# Substitutions in a minibinder against Chloropicon glutaredoxin

The target is glutaredoxin from Chloropicon.

Target sequence: MPPKVILYTSSVSFGASTRGHTSNMKHILDSKGVKYEEVDLATNRERADEMVKVSGGERKLPQLHVDEKSYGGWDSVQELEDCGELSKILQV

Starting minibinder: SDAEFAEFIAAMRRLLAEYSPERRERIIALLQRPEVRRKLENGELDPASFGPEEFEAVVRRMNQ

Folding the sequences together gives this model.
Amino acid sequence: MPPKVILYTSSVSFGASTRGHTSNMKHILDSKGVKYEEVDLATNRERADEMVKVSGGERKLPQLHVDEKSYGGWDSVQELEDCGELSKILQV
Amino acid sequence: SDAEFAEFIAAMRRLLAEYSPERRERIIALLQRPEVRRKLENGELDPASFGPEEFEAVVRRMNQ
């Protein structure tokens, strides 16, 4: 049974770091063949509350949720990949 | 860069389109203050992660 994967992003951001993290996140999910919903909070502003509830207050973007648990942004996802946990979480 | 920031500000105007012109321009002015711009650049502040009412309040607190 595949996990429910949501990637929260913003099309309205300033700074190369946030754009780069979003690109890296999409790339790693795509490279692993993960099916996910991308939620652009700039055009889906009501979805920000659901993100924050699940994350316990974390608002930084991009933010990866798997089966209603927040795994944070690119730095956290990179660490999970480096230690071999990301594929297990994503069930791939 | 100043060109990238100008594009971001234009996008913010579109994001805040439902606001009165006066409130929209007030928020835009706050975003251009150096300390707020630095937080935006560093990813410490993401406007889309707040509702419109919350975002103005957050930015005002940063300028106190």

All structures and binding changes described here are computed predictions, unconfirmed by measurement.

## Helix 1 and the loops

Problem: How does E4H+L15K, in the binder's first helix, compare with the starting design?

Solution: The calculation disfavors it. Neither design settles into a reliable position on the target, so contacts cannot explain the difference.

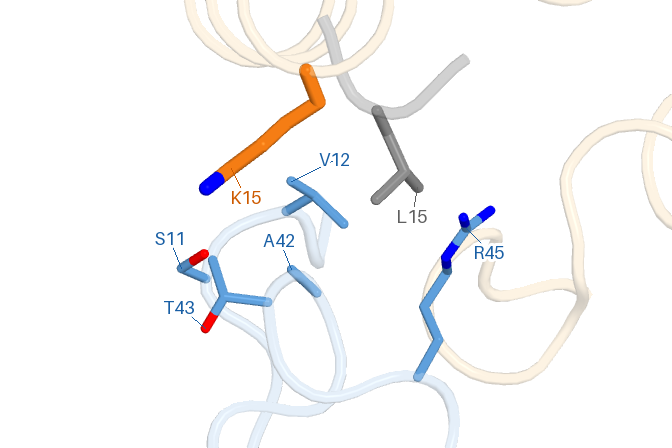
L15K near target Val12, Ala42 and Arg45, with the old side chain gray, the new one orange and target residues blue. These views use one predicted model apiece and draw its polar contacts as dashes; only those that persist from model to model count as bonds in the text.

Problem: What does E4D+S49F do to the starting design?

Solution: It underperforms in silico. Helix 1 gets a shorter acid and a loop gets a bulky ring, but the binder's placement remains too uncertain to blame either.

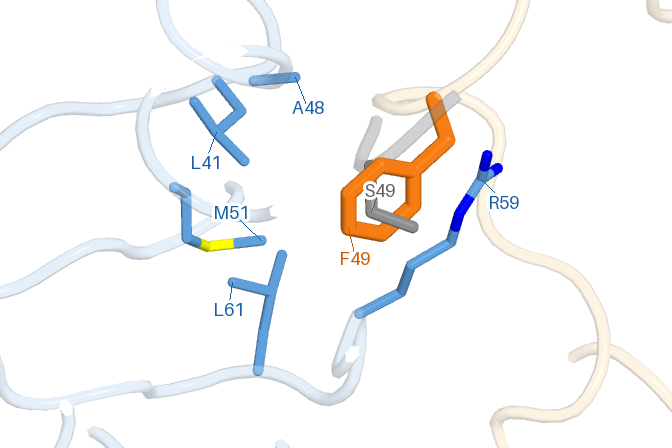
S49F near target Leu41, Met51, Arg59 and Leu61.

Problem: How does the starting design respond to the loop substitutions E18G+F50Y?

Solution: The mutant is superior by the score and becomes the best design so far. A credible complex emerges, with binder Tyr50 resting against target Arg59 and hydrogen bonding through its backbone to target Arg45. Binder Gly18 makes no lasting contact, though either substitution could be responsible.

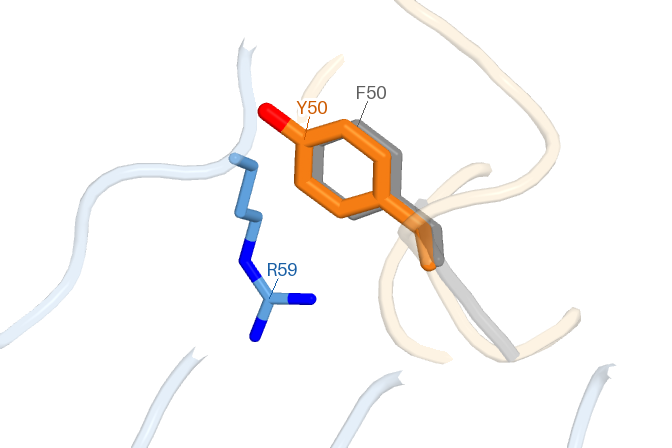
F50Y beside target Arg59.

## The loop before helix 4

Problem: What happens with P47Y?

Solution: The calculation shows no real change, and the proline stays. Binder Pro47 only grazes target Arg45, whereas tyrosine lies against it and forms a hydrogen bond. Binder Leu15 also reaches target Val12, yet these additions bring no predicted benefit.

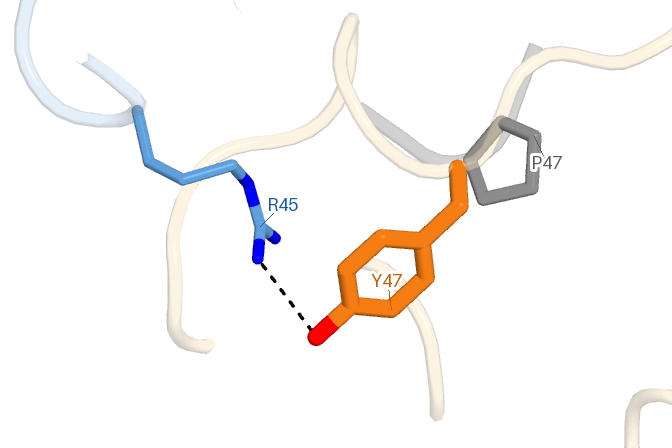
P47Y beside target Arg45.

Problem: How does D46S+S49A fare?

Solution: It is more likely to bind, by the model, and both substitutions are kept. Like the aspartate, binder Ser46 touches target Leu61 and hydrogen bonds to its backbone. Binder Ala49 loses serine's hydrogen bond to the target Arg59 backbone, but still touches that residue and bonds to it through its own backbone. Binder Glu54 no longer sits close to target Asp49. Reduced repulsion may help, but neither substitution is tested alone.

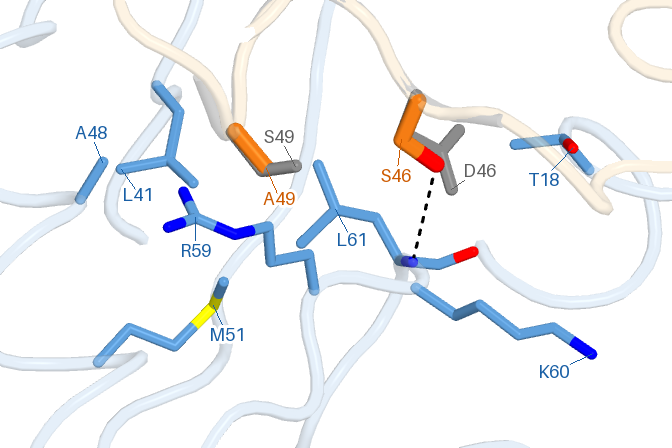
D46S+S49A near target Leu41, Arg59, Lys60 and Leu61.

## The Phe14 and Ser10 regions of the target

Problem: What comes of F8M+Y50F?

Solution: The mutant is far inferior by the score, and the model can no longer place it reliably. Before the change, binder Phe8 covers target Val12, Ser13 and Phe14, while binder Tyr50 meets target Arg45 and Arg59. Removing an aromatic ring in one place and a hydroxyl in the other could each contribute.

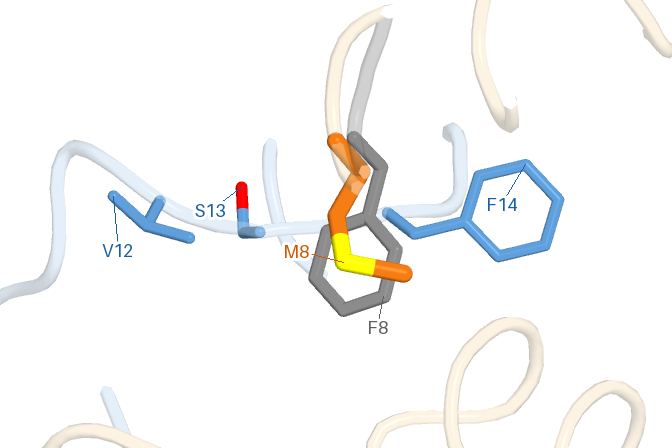
F8M near target Val12, Ser13 and Phe14.

Problem: How does A48T, in the binder's loop, perform?

Solution: It outperforms the best design so far in silico and replaces it. Threonine keeps alanine's contacts with target Leu41 and Ala42 and adds a hydrogen bond to target Ser10, while binder Leu15 gains contact with target Val12. The larger, branched side chain may fill this site better.

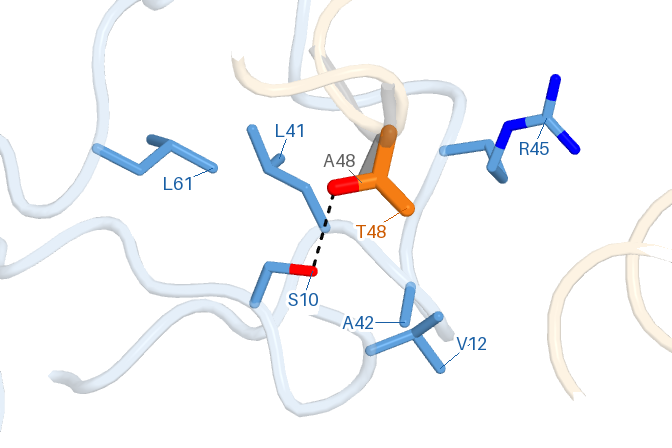
A48T among target Ser10, Leu41 and Ala42.

Problem: What is the effect of S1V, at the binder's N-terminus?

Solution: The model rates it less likely to bind, so serine stays. Either residue merely brushes target Phe14, leaving the decline unexplained.

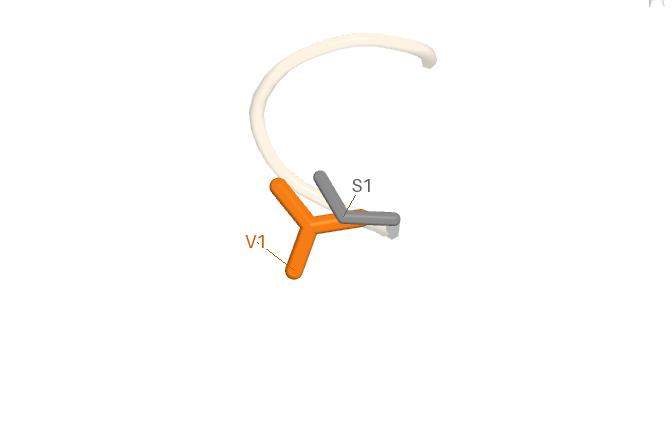
S1V, with no target residue close enough to be drawn.

Problem: What about E41H+A49W, in helix 3 and the following loop?

Solution: The calculation strongly disfavors this mutant, which has no dependable placement. Beforehand, binder Glu41 leans on target Phe14 and binder Ala49 on target Arg59. Tryptophan may be too large for alanine's place, although histidine could share the blame.

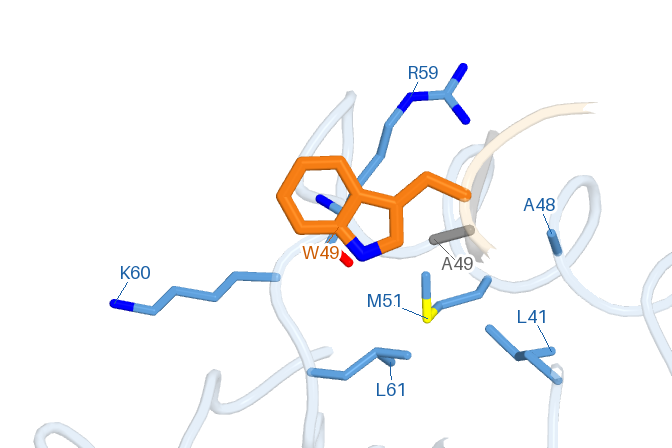
A49W near target Leu41, Met51, Arg59 and Leu61.

## Around the target's Ala42, Arg45 and Arg59

Problem: How does L15V in helix 1 compare with the best design so far?

Solution: It is superior by the score and is carried forward. Valine keeps leucine's contacts with target Val12 and Ala42 and also meets target Arg45. Binder Thr48 gains a backbone hydrogen bond to that arginine, and binder Glu54 settles against target Arg59. A shorter hydrophobic side chain perhaps lets the surfaces fit more closely.

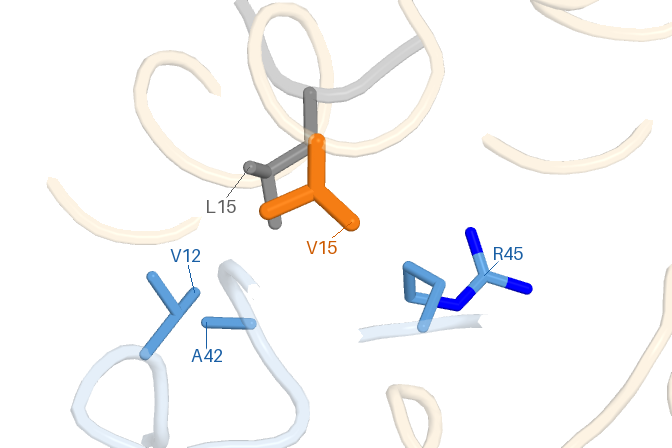
L15V near target Val12, Ala42 and Arg45.

Problem: What does T48A do in this background?

Solution: It underperforms badly in silico, so threonine stays. Alanine still touches target Leu41, but loses target Ala42 and the hydrogen bonds to target Ser10 and Arg45. Binder Val15 also leaves target Ala42. Binder Glu54 trades packing for a salt bridge with target Arg59, which apparently cannot compensate.

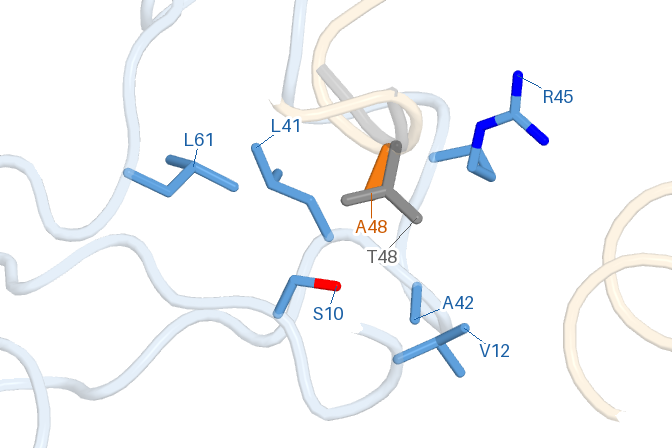
T48A near target Ser10, Leu41, Ala42 and Arg45.

Problem: How does G51S, just before helix 4, turn out?

Solution: The calculation favors it, making it the best design so far. Glycine skims target Arg45 and Arg59, and serine skims only Arg45. Binder Glu54 swaps packing for a salt bridge with target Arg59 but approaches the like-charged target Asp49, while binder Val15 and Thr48 lose their links to target Arg45. These mixed changes offer no clear explanation, though serine may stiffen the loop.

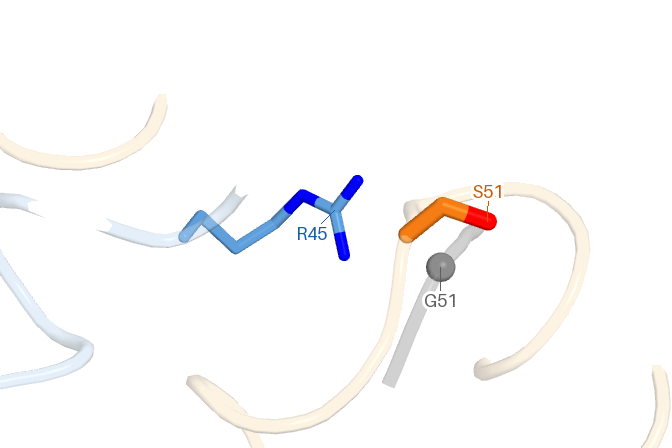
G51S beside target Arg45.

Problem: What follows from A49L in the same loop?

Solution: The mutant is far less likely to bind, by the model, and is dropped. Leucine touches target Leu41, Met51 and Leu61 as well as Arg59, but alanine's backbone hydrogen bond to Arg59 disappears. Binder Ser46 loses its hydrogen bond to target Leu61, binder Thr48 leaves target Leu41, and binder Glu54 loses its salt bridge. The extra bulk probably pushes the loop out of position.

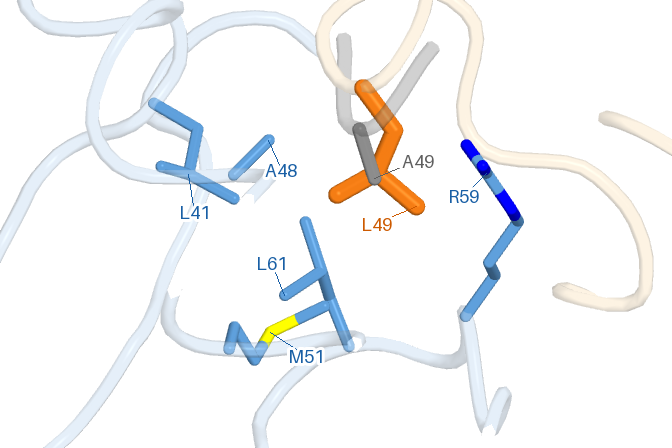
A49L among target Leu41, Met51, Arg59 and Leu61.

## Helix 1 and the target's Val12

Problem: How does F8Q affect the design?

Solution: It is about level by the score and is not adopted. Glutamine keeps phenylalanine's contacts with target Ser13 and Phe14 and hydrogen bonds to the Ser13 backbone, but gives up target Val12, as does binder Val15. Binder Ile9 and Pro47 replace binder Arg37 and Glu41 against target Phe14. The gains and losses seem to balance, so a ring here appears optional.

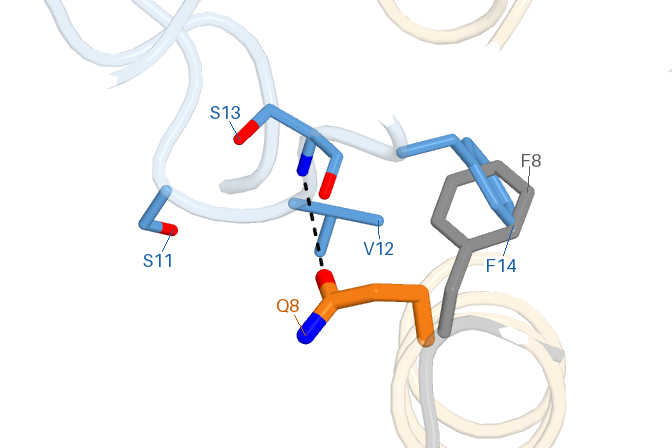
F8Q near target Val12, Ser13 and Phe14.

Problem: And A11R, one helical turn along?

Solution: It performs about the same in silico, and alanine is retained. Both side chains rest on target Val12, and arginine's charge finds no partner on the target.

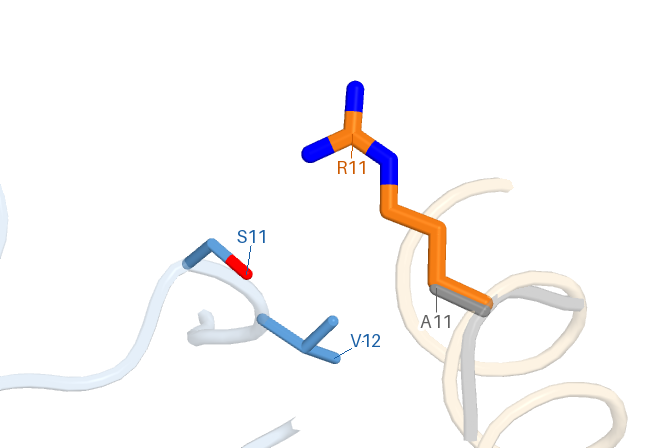
A11R near target Ser11 and Val12.

## Side chains at binder positions 48 and 50

Problem: What does T48V do?

Solution: The calculation shows no clear preference, so threonine remains. Valine cannot hydrogen bond to target Ser10, but keeps contact with target Leu41 and Ala42 and gains a backbone hydrogen bond to target Arg45. Binder Val15 also regains that arginine, and binder Glu54 moves away from target Asp49. Since valine matches threonine and alanine falls short, branched shape probably matters more than the hydroxyl.

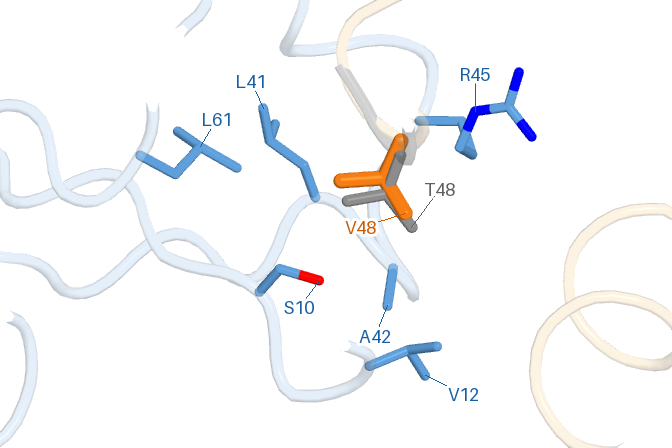
T48V near target Ser10, Leu41, Ala42 and Arg45.

Problem: How does Y50E fare?

Solution: It is much inferior by the score and is discarded. Like tyrosine, glutamate lies against target Arg59, and it adds a backbone hydrogen bond to target Arg45. Binder Val15 gains contact with that arginine, and binder Glu54 leaves target Asp49. These contacts do not explain the drop. Glutamate forms no salt bridge with either arginine, and tyrosine's ring may suit target Arg59 or support the loop better.

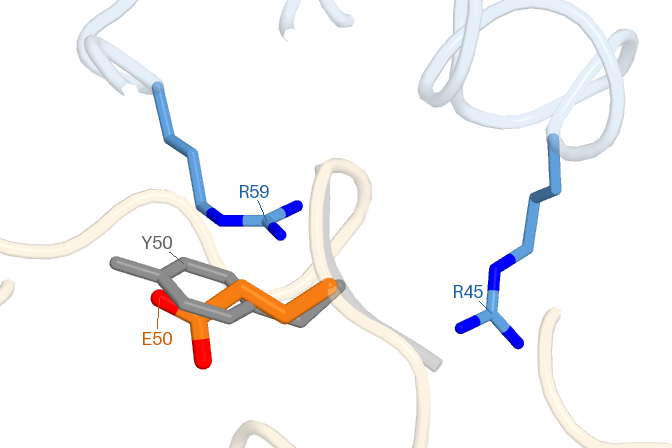
Y50E near target Arg45 and Arg59.

## The whole interface

The best design overall carries L15V+E18G+D46S+A48T+S49A+F50Y+G51S. It far outperforms the starting design in silico, and its interface is predicted with confidence.

Final sequence: SDAEFAEFIAAMRRVLAGYSPERRERIIALLQRPEVRRKLENGELSPTAYSPEEFEAVVRRMNQ

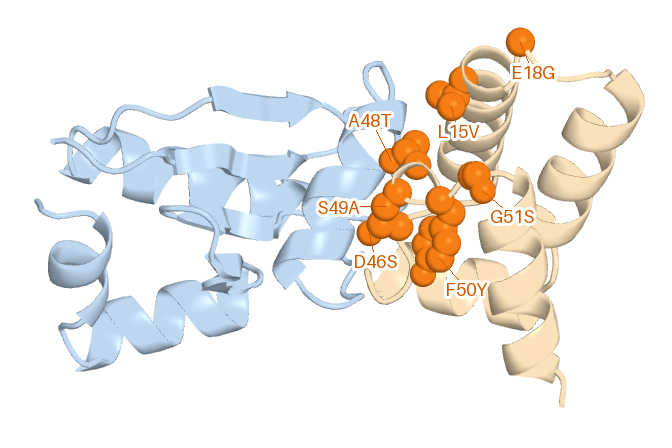
The final complex, with the target pale blue, the binder pale orange and side chains that differ from the start as orange spheres.

The predictions favor a binder that covers the target's Val12 and Phe14 with largely nonpolar surface. Binder Phe8, Ala11, Met12 and Val15 meet target Val12. Binder Glu4, Phe5, Phe8, Arg37, Leu40 and Glu41 surround target Phe14, and Glu4 also forms a salt bridge with target Arg19. Valine is preferred over leucine at binder position 15, while position 8 tolerates glutamine and position 11 arginine.

The binder's loop is more selective. The predictions favor a small branched residue, threonine or valine, at position 48 against target Leu41 and Ala42. They favor alanine at 49 and tyrosine at 50 against target Arg59, which also pairs with binder Glu54. Serine is preferred over glycine at 51, and serine at 46, adopted together with Ala49, hydrogen bonds to the target Leu61 backbone.

The calculations argue against bulk at binder position 49, alanine at 48, glutamate at 50 and valine at the N-terminus. Extra contacts appear to be of little use when they disturb the loop's fit.